Target, an AMP-activated protein kinase glycogen-binding domain-containing protein from Verrucomicrobiota (possibly a single domain of it): MKWNRLRRKNMKTKGEKVYTSFELKAPSAEEVMVCGDFTEWESKARRLRRLKSGLWKATLKLPRGDHQYRFKVDGMWLNDPSCSGQIDNGLGGLNSIVTVE

Starting binder, a 122-residue nanobody: QVQLQESGGGLVQAGGSLRLSCAKSGRDFIPYAMGWFRQAPGKEREFVAAINLLDLTTNYADSVKGRFTILRDKGMNTAYLQMNSLEPEDTAVYYCAATLGDEKFEEKVDFWGQGTQVTVSS

Here is the predicted structure of the unmutated complex.
């Protein structure tokens, strides 16, 4: 596998990782998780924090590129409704795609 | 993917009531919203009602407000349309619909049911 390493890029922020927010309006939910390639799926799933408005939020630093993920709301899977990108997950469902630029 | 199955259609007299059900099949996956459209003979398919499965907000076509109520079960697998004070003009094939995204429900539907006939006689 050939490594494409970005050396001495003119990017001044966080090197190869960028802060990325995950949000879901789910005021009736008791628990919202984000599960993705960046969490090793369920293994290190990230719990979102519920704001008073019923919005659930987490911010993660992710490498640049495309990442696949889903929300898990009270034990049930949901694609990110604010995200238009989707791909077949090979398990009979879809994953959402976020592009970190 | 998500498959939708309607039930509860039939023949009813004007002023009567019917309750439609739409069951989602599949695994532990839920859509963002579910709802109903209808199509009468010779007319375009029109939006009837939608419910957001996460926050329970609802939206209704003006022609059915106050007469129809959309609900969902706690497990988020079934949407219901309670239709009261039915009129002959409500006669149509009713289609269950579901969306994955937060676009306006009446503008983008990701999954359709096969439809169920509702006939309101005078």
């Amino acid at each position: 596998m050939k490594w494409n390493r970005l050396r001495r890029k003119n990017m001044k922020t966080k090197g190869e990782k960028v802060y990325t927010s995950f949000e879901l309006k789910a005021p009736s939910a008791e628990e919202v998780m984000v599960c993705g390639d960046f969490t090793e799926w369920e293994s290190k799933a990230r719990r979102l924090r519920r704001l008073k408005s019923g919005l659930w939020k987490a911010t993660l630093k992710l490498p640049r590129g495309d990442h696949q993920y889903r929300f898990k709301v009270d034990g049930m899977w949901l694609n990110d409704p604010s995200c238009s990108g989707q791909i077949d997950n090979g398990l009979g469902g879809l994953n959402s795609i976020v592009t970190v630029e | 993917q998500v498959q939708l199955q309607e039930s509860g259609g039939g023949l009813v007299q004007a002023g009567g009531s019917l309750r439609l059900s739409c069951a989602k099949s599949g695994r532990d996956f839920i859509p963002y919203a579910m709802g109903w459209f209808r199509q009468a003979p010779g007319k375009e398919r029109e939006f009837v009602a939608a419910i957001n499965l996460l926050d329970l907000t609802t939206n209704y076509a003006d022609s059915v407000k106050g007469r129809f109520t959309i609900l969902r079960d706690k497990g988020m697998n079934t949407a219901y349309l309670q239709m009261n004070s039915l009129e002959p003009e409500d006669t149509a094939v009713y289609y269950c619909a579901a969306t994955l995204g937060d676009e306006k429900f009446e503008e983008k539907v990701d999954f359709w049911g096969q439809g169920t006939q509702v006939t309101v006689s005078s």

The site comprises target strand residues L24, K25, R70, M76, W77, L78, Q86 and L94, and loop residues A26 to S28, N79 to S84, G92 and G93. Numbering is sequential along each chain and follows no antibody scheme. All structures and outcomes here are computed predictions, plausible but untested by experiment.

Round 1 tries D55W with G101T, and the call is that predicted binding is down from the starting design. In CDR2, D55 rests against target P27, and the tryptophan also reaches K25. In CDR3, G101 grazes target P81, while threonine brushes C83 and Q86 as well. These added contacts do not explain the decline, and the starting design remains the running best.

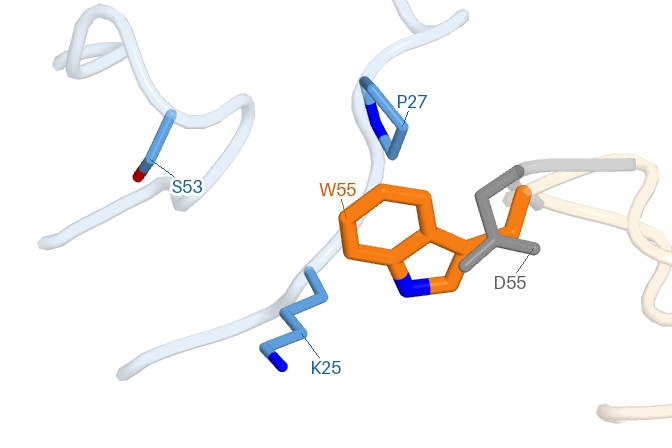
D55W beside target K25, P27 and S53, with the old side chain gray, the new one orange and target residues blue. Only one of the repeated predictions is pictured each time, with dashes for its possible hydrogen bonds; the description keeps to bonds found in a majority of the models.

Round 2 pairs L54I with D102G, a form expected to grip the target less tightly. Beforehand, binder L54 lies against target L24 and A26, and binder D102 meets target P81 through packing and a backbone hydrogen bond. The variant cannot be placed reliably, so neither substitution can be singled out. Both are dropped.

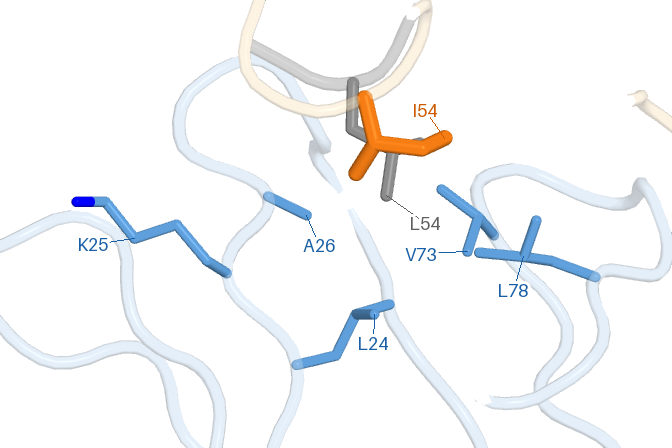
L54I near target L24, A26 and L78.

Round 3 combines P31E, Y32G and L100Q, and modelled affinity versus the running best is far lower. In CDR1, P31 skims target L78 and Y32 leans on P81; in CDR3, L100 lightly meets target N79, P81, Q86 and L94. No dependable binding pose emerges for the variant. Loss of nonpolar surface is a plausible cause, and the set is discarded.

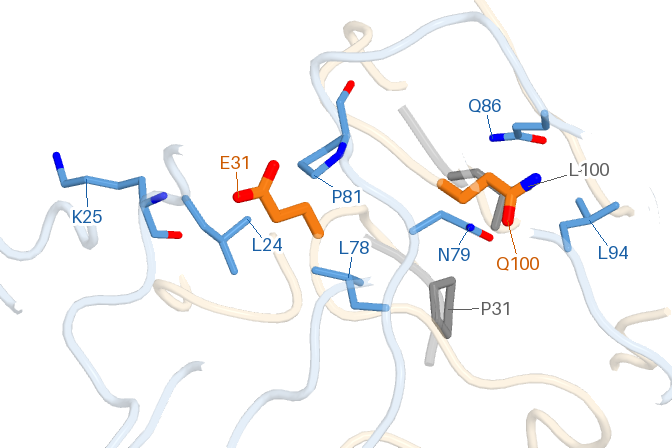
L100Q and P31E laid onto the earlier design's pose, near target L78, N79, P81, Q86 and L94.

Round 4 brings Y32D and D102L, which together appear to strongly disfavor predicted binding. Both original residues contact target P81, and the variant's placement is uncertain. Aromatic rings stack well against proline, so a small charged aspartate may be a poor substitute, though D102L could contribute. Neither is kept.

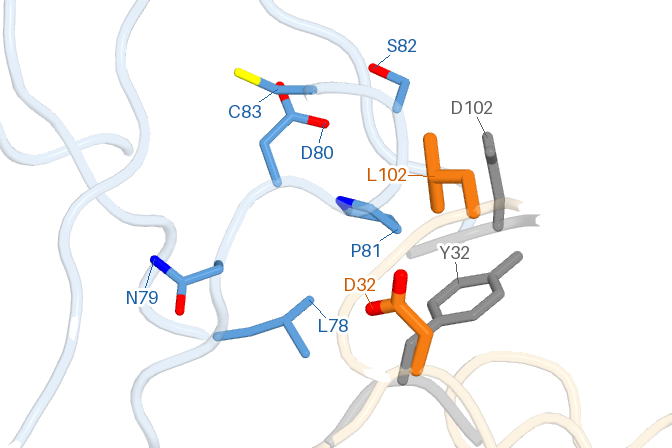
D102L and Y32D laid onto the earlier design's pose, along target L78 to C83.

Round 5 tests Y32F with D102E, and the computed call is that binding is up. Phenylalanine keeps the ring against target P81. Glutamate preserves the packing and backbone hydrogen bond with P81 and, being longer than aspartate, also reaches target S82. That reach may help, although this round does not separate the substitutions. The pair joins the running best.

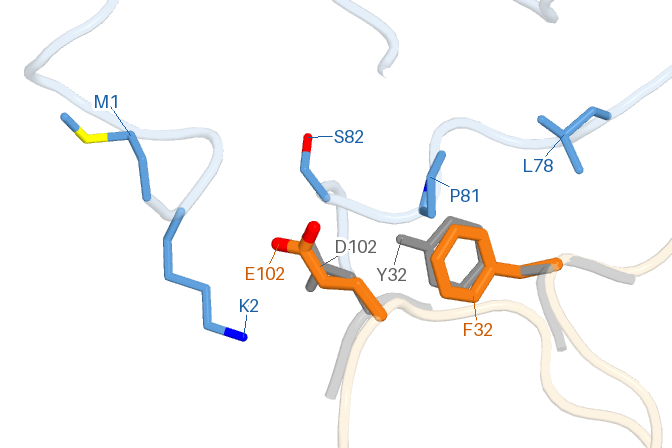
D102E and Y32F near target L78, P81 and S82.

Round 6 makes the I30F form, which is predicted to hold the target far less tightly. Binder I30 nestles against target M76 and L78 while its backbone hydrogen-bonds to that of W77. With phenylalanine, no trustworthy arrangement is found. The ring is probably too bulky for a spot where the backbones approach so closely, and I30 stays.

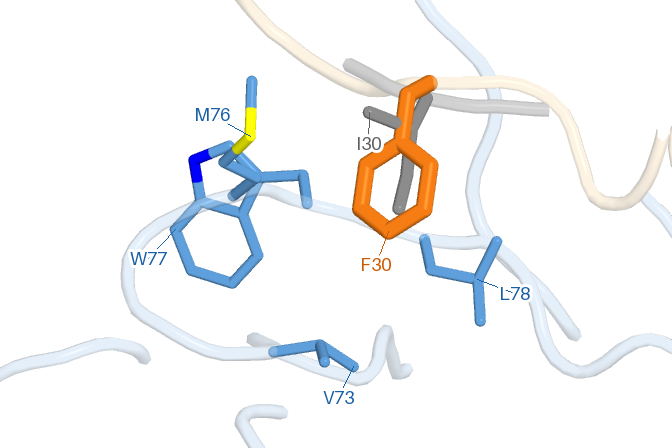
I30F beside target V73, M76, W77 and L78.

Round 7 introduces D28I, and computed affinity is lower than for the running best. This CDR1 position keeps its backbone hydrogen bond to target W77, but its packing shifts from target M76 to W77. Binder framework M76 gains contact with target M76, while binder F29 loses target N79. The reshuffling offers no clear cause, and D28 is retained.

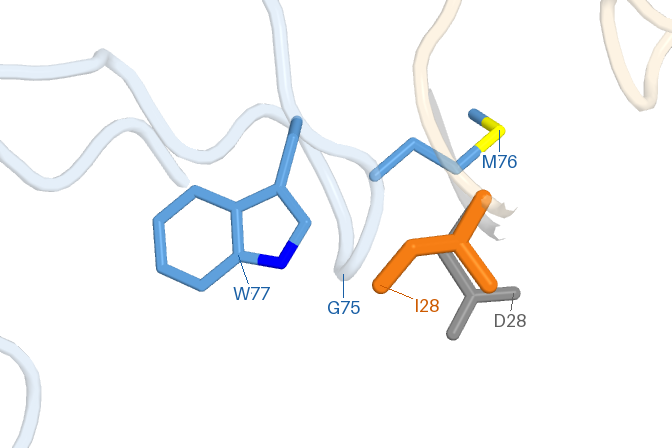
D28I beside target G75, M76 and W77.

Round 8 applies F29S, F32Y and E103G, which as a group appear to favor modelled binding. Binder F29 lies against target W77 and N79; serine keeps the W77 contact and hydrogen-bonds to R70 and N79, polar partners that may suit a hydroxyl. Binder position 32 stays on target P81, and position 103 has no lasting contact in either form. Binder D28 loses its backbone bond to target W77, while the M76 residues of the two chains meet. Credit cannot be divided, and all three substitutions carry forward.

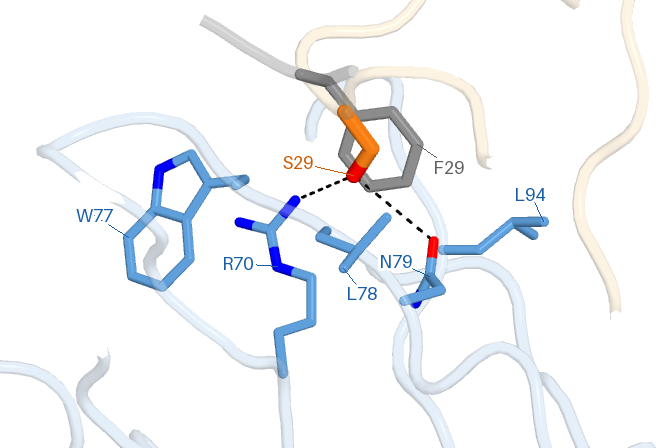
F29S among target R70, W77, L78, N79 and L94.

Round 9 joins Y32I to L54I, and the call is that expected binding is sharply down. In the running best, Y32 covers target P81, and L54 touches target L24, A26 and L78. The variant has no reliable pose. Isoleucine is hydrophobic but branches near the backbone, so shape may be the problem at either position. Both are set aside.

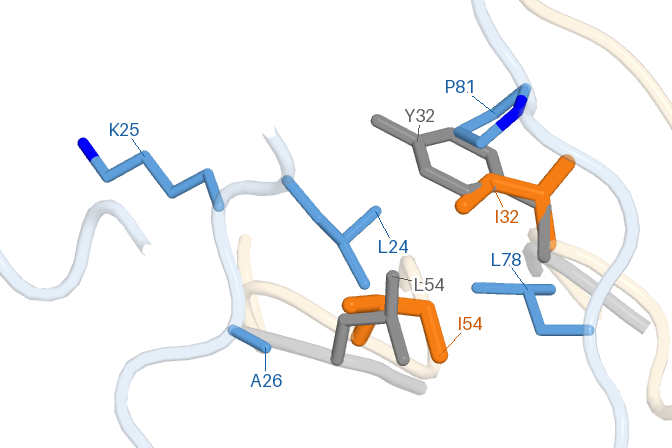
L54I and Y32I near target L24, A26, L78 and P81.

Round 10 gives the G101N form, predicted to grip the target more tightly. Glycine only grazes target P81, whereas asparagine hydrogen-bonds to the backbone of P81 and C83. Its amide can both donate and accept hydrogen bonds, which likely suits the exposed backbone of this loop. N101 enters the running best.

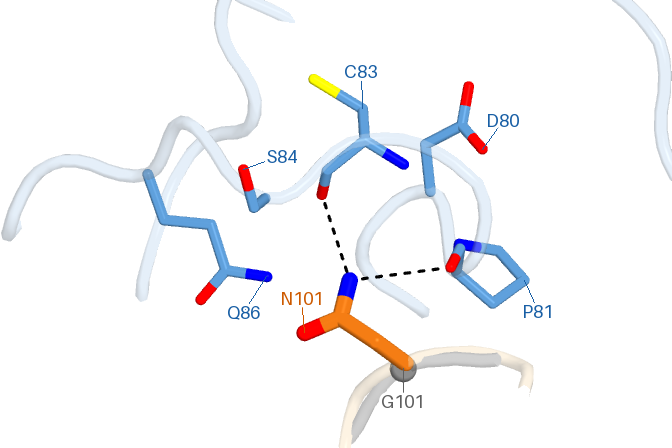
G101N beside target D80, P81, C83, S84 and Q86.

Round 11 couples I30T with Y32W, and predicted affinity versus the running best is much lower. Threonine keeps the backbone pairing with target W77 and the L78 contact, and adds a hydrogen bond to the W77 backbone, but gives up target M76. Tryptophan still sits on target P81, while binder S29 loses its W77 contact. Reduced hydrophobic cover or an oversized ring could be responsible, and neither substitution is kept.

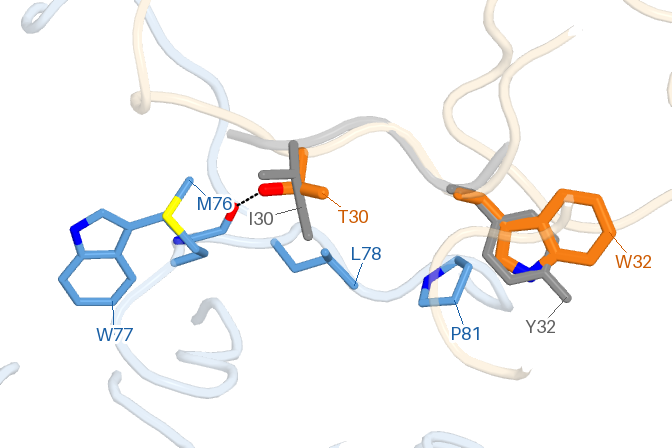
I30T and Y32W near target M76, W77, L78 and P81.

Round 12 takes Y32F on its own, and it appears binding-neutral in the prediction. Either ring rests on target P81, so the hydroxyl seems dispensable. This hints that D102E drives the gain in round 5, although the surrounding sequence differs. The running best keeps Y32.

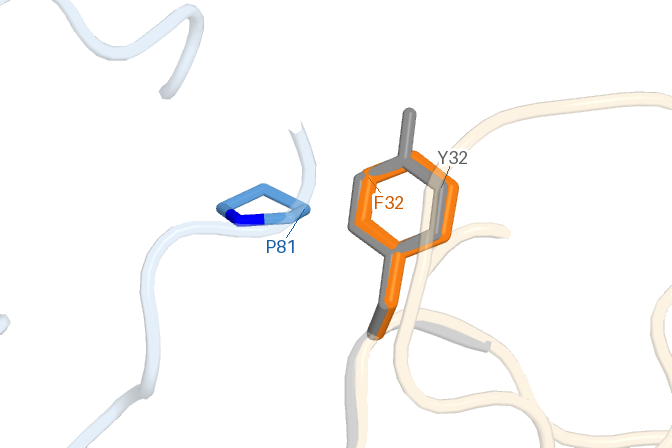
Y32F beside target P81.

Round 13 tries D28N with S29F, and the modelled call is that binding is flat. Binder D28 has a salt bridge to target R70, contact with W77 and a backbone bond to G92; asparagine instead touches target M76 and pairs with the W77 backbone. Phenylalanine trades serine's hydrogen bonds for packing across target R70, W77, N89, L91, G92 and G93. Binder L100 gains a backbone hydrogen bond to target N79 and takes over the L94 contact from binder R27. The gains and losses may cancel, and the running best is unchanged.

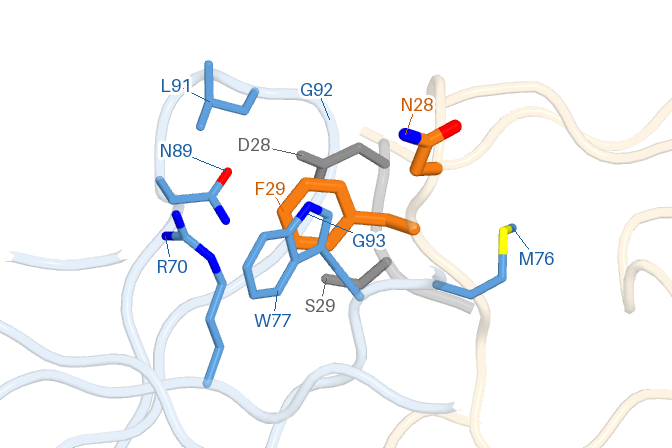
S29F and D28N among target R70, M76, W77, N89 and L91 to G93.

Round 14 makes the N101I form, expected to hold the target less tightly. Isoleucine lies against target P81, but its side chain cannot make asparagine's hydrogen bonds to the P81 and C83 backbone. Those bonds seem worth more than nonpolar contact here, and N101 stays.

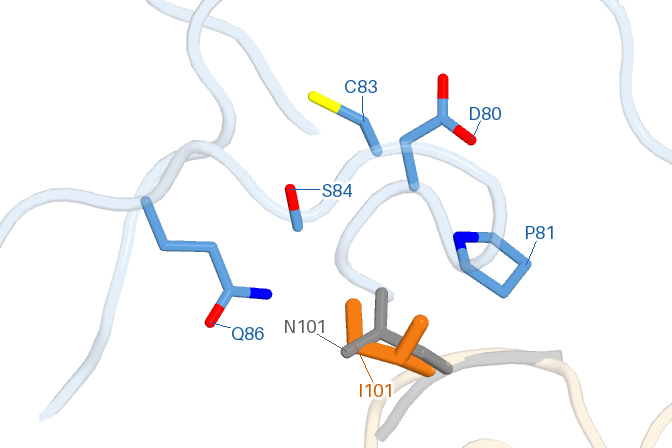
N101I beside target D80, P81, C83, S84 and Q86.

Round 15 tests Y32I alone, and computed affinity is far below that of the running best. Isoleucine still touches target P81, yet binder N101 loses its bond to the P81 backbone and binder R27 leaves target L94. A flat ring may help seat the neighboring contacts. This substitution could be enough to account for round 9, and it is dropped.

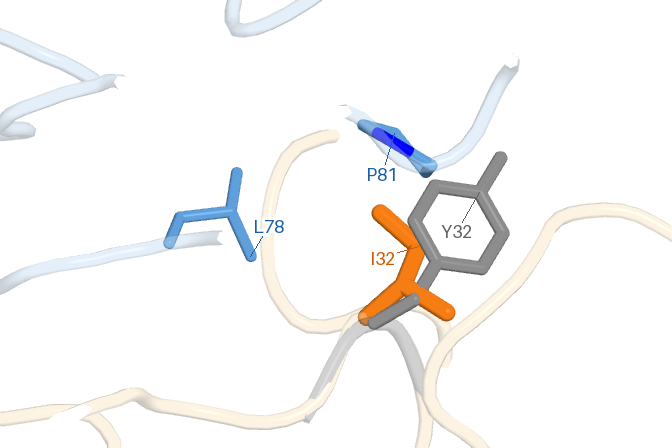
Y32I near target L78 and P81.

Round 16 introduces A33S, which by itself appears neutral for predicted binding. Neither alanine nor serine makes a persistent target contact from this CDR1 position, consistent with the lack of effect. A33 is retained.

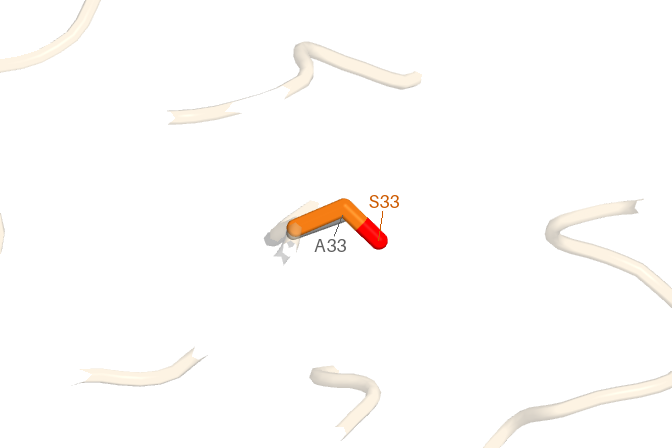
A33S, with no target residue close enough to be drawn.

The overall best is the round 10 design, which carries F29S, G101N, D102E and E103G. It has a confidently modelled interface and is predicted to bind far better than the start.

Final binder: QVQLQESGGGLVQAGGSLRLSCAKSGRDSIPYAMGWFRQAPGKEREFVAAINLLDLTTNYADSVKGRFTILRDKGMNTAYLQMNSLEPEDTAVYYCAATLNEGKFEEKVDFWGQGTQVTVSS

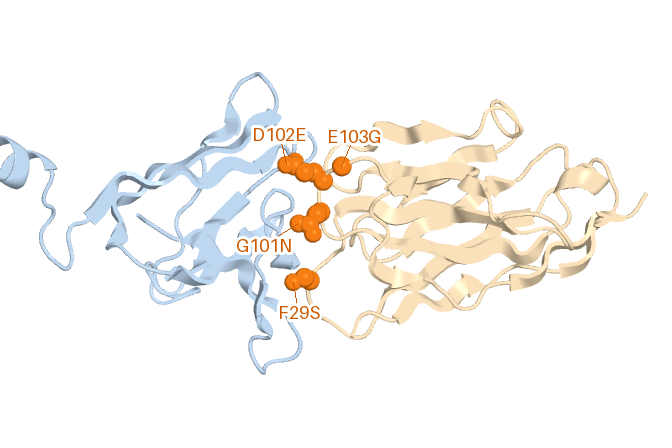
The whole final complex, with the target pale blue, the binder pale orange and side chains that differ from the start as orange spheres.

The predictions favor a binder that lays CDR1 along target M76 to L78 and surrounds target P81 with CDR1 and CDR3. Binder position 30 does best with isoleucine, which spans target M76 and L78 over a backbone bond to W77. Position 32 needs a tyrosine or phenylalanine ring on target P81. Position 101 favors asparagine, which bonds to the target loop's backbone, and glutamate at 102 probably helps by reaching target S82.

Binder positions 28 and 29 allow alternatives: aspartate and serine make polar contacts with target R70, while asparagine and phenylalanine fare similarly with more packing. Binder L54 and D55 cover target L24, A26 and P27, though neither is varied alone.

The predictions argue against phenylalanine at binder position 30 and isoleucine at 28, 32 or 101. Threonine at 30 and glycine, aspartate or tryptophan at 32 also look unfavorable, but are seen only alongside other substitutions. Across this site, matching shape and hydrogen-bonding partners appears to matter more than adding bulk or hydrophobicity.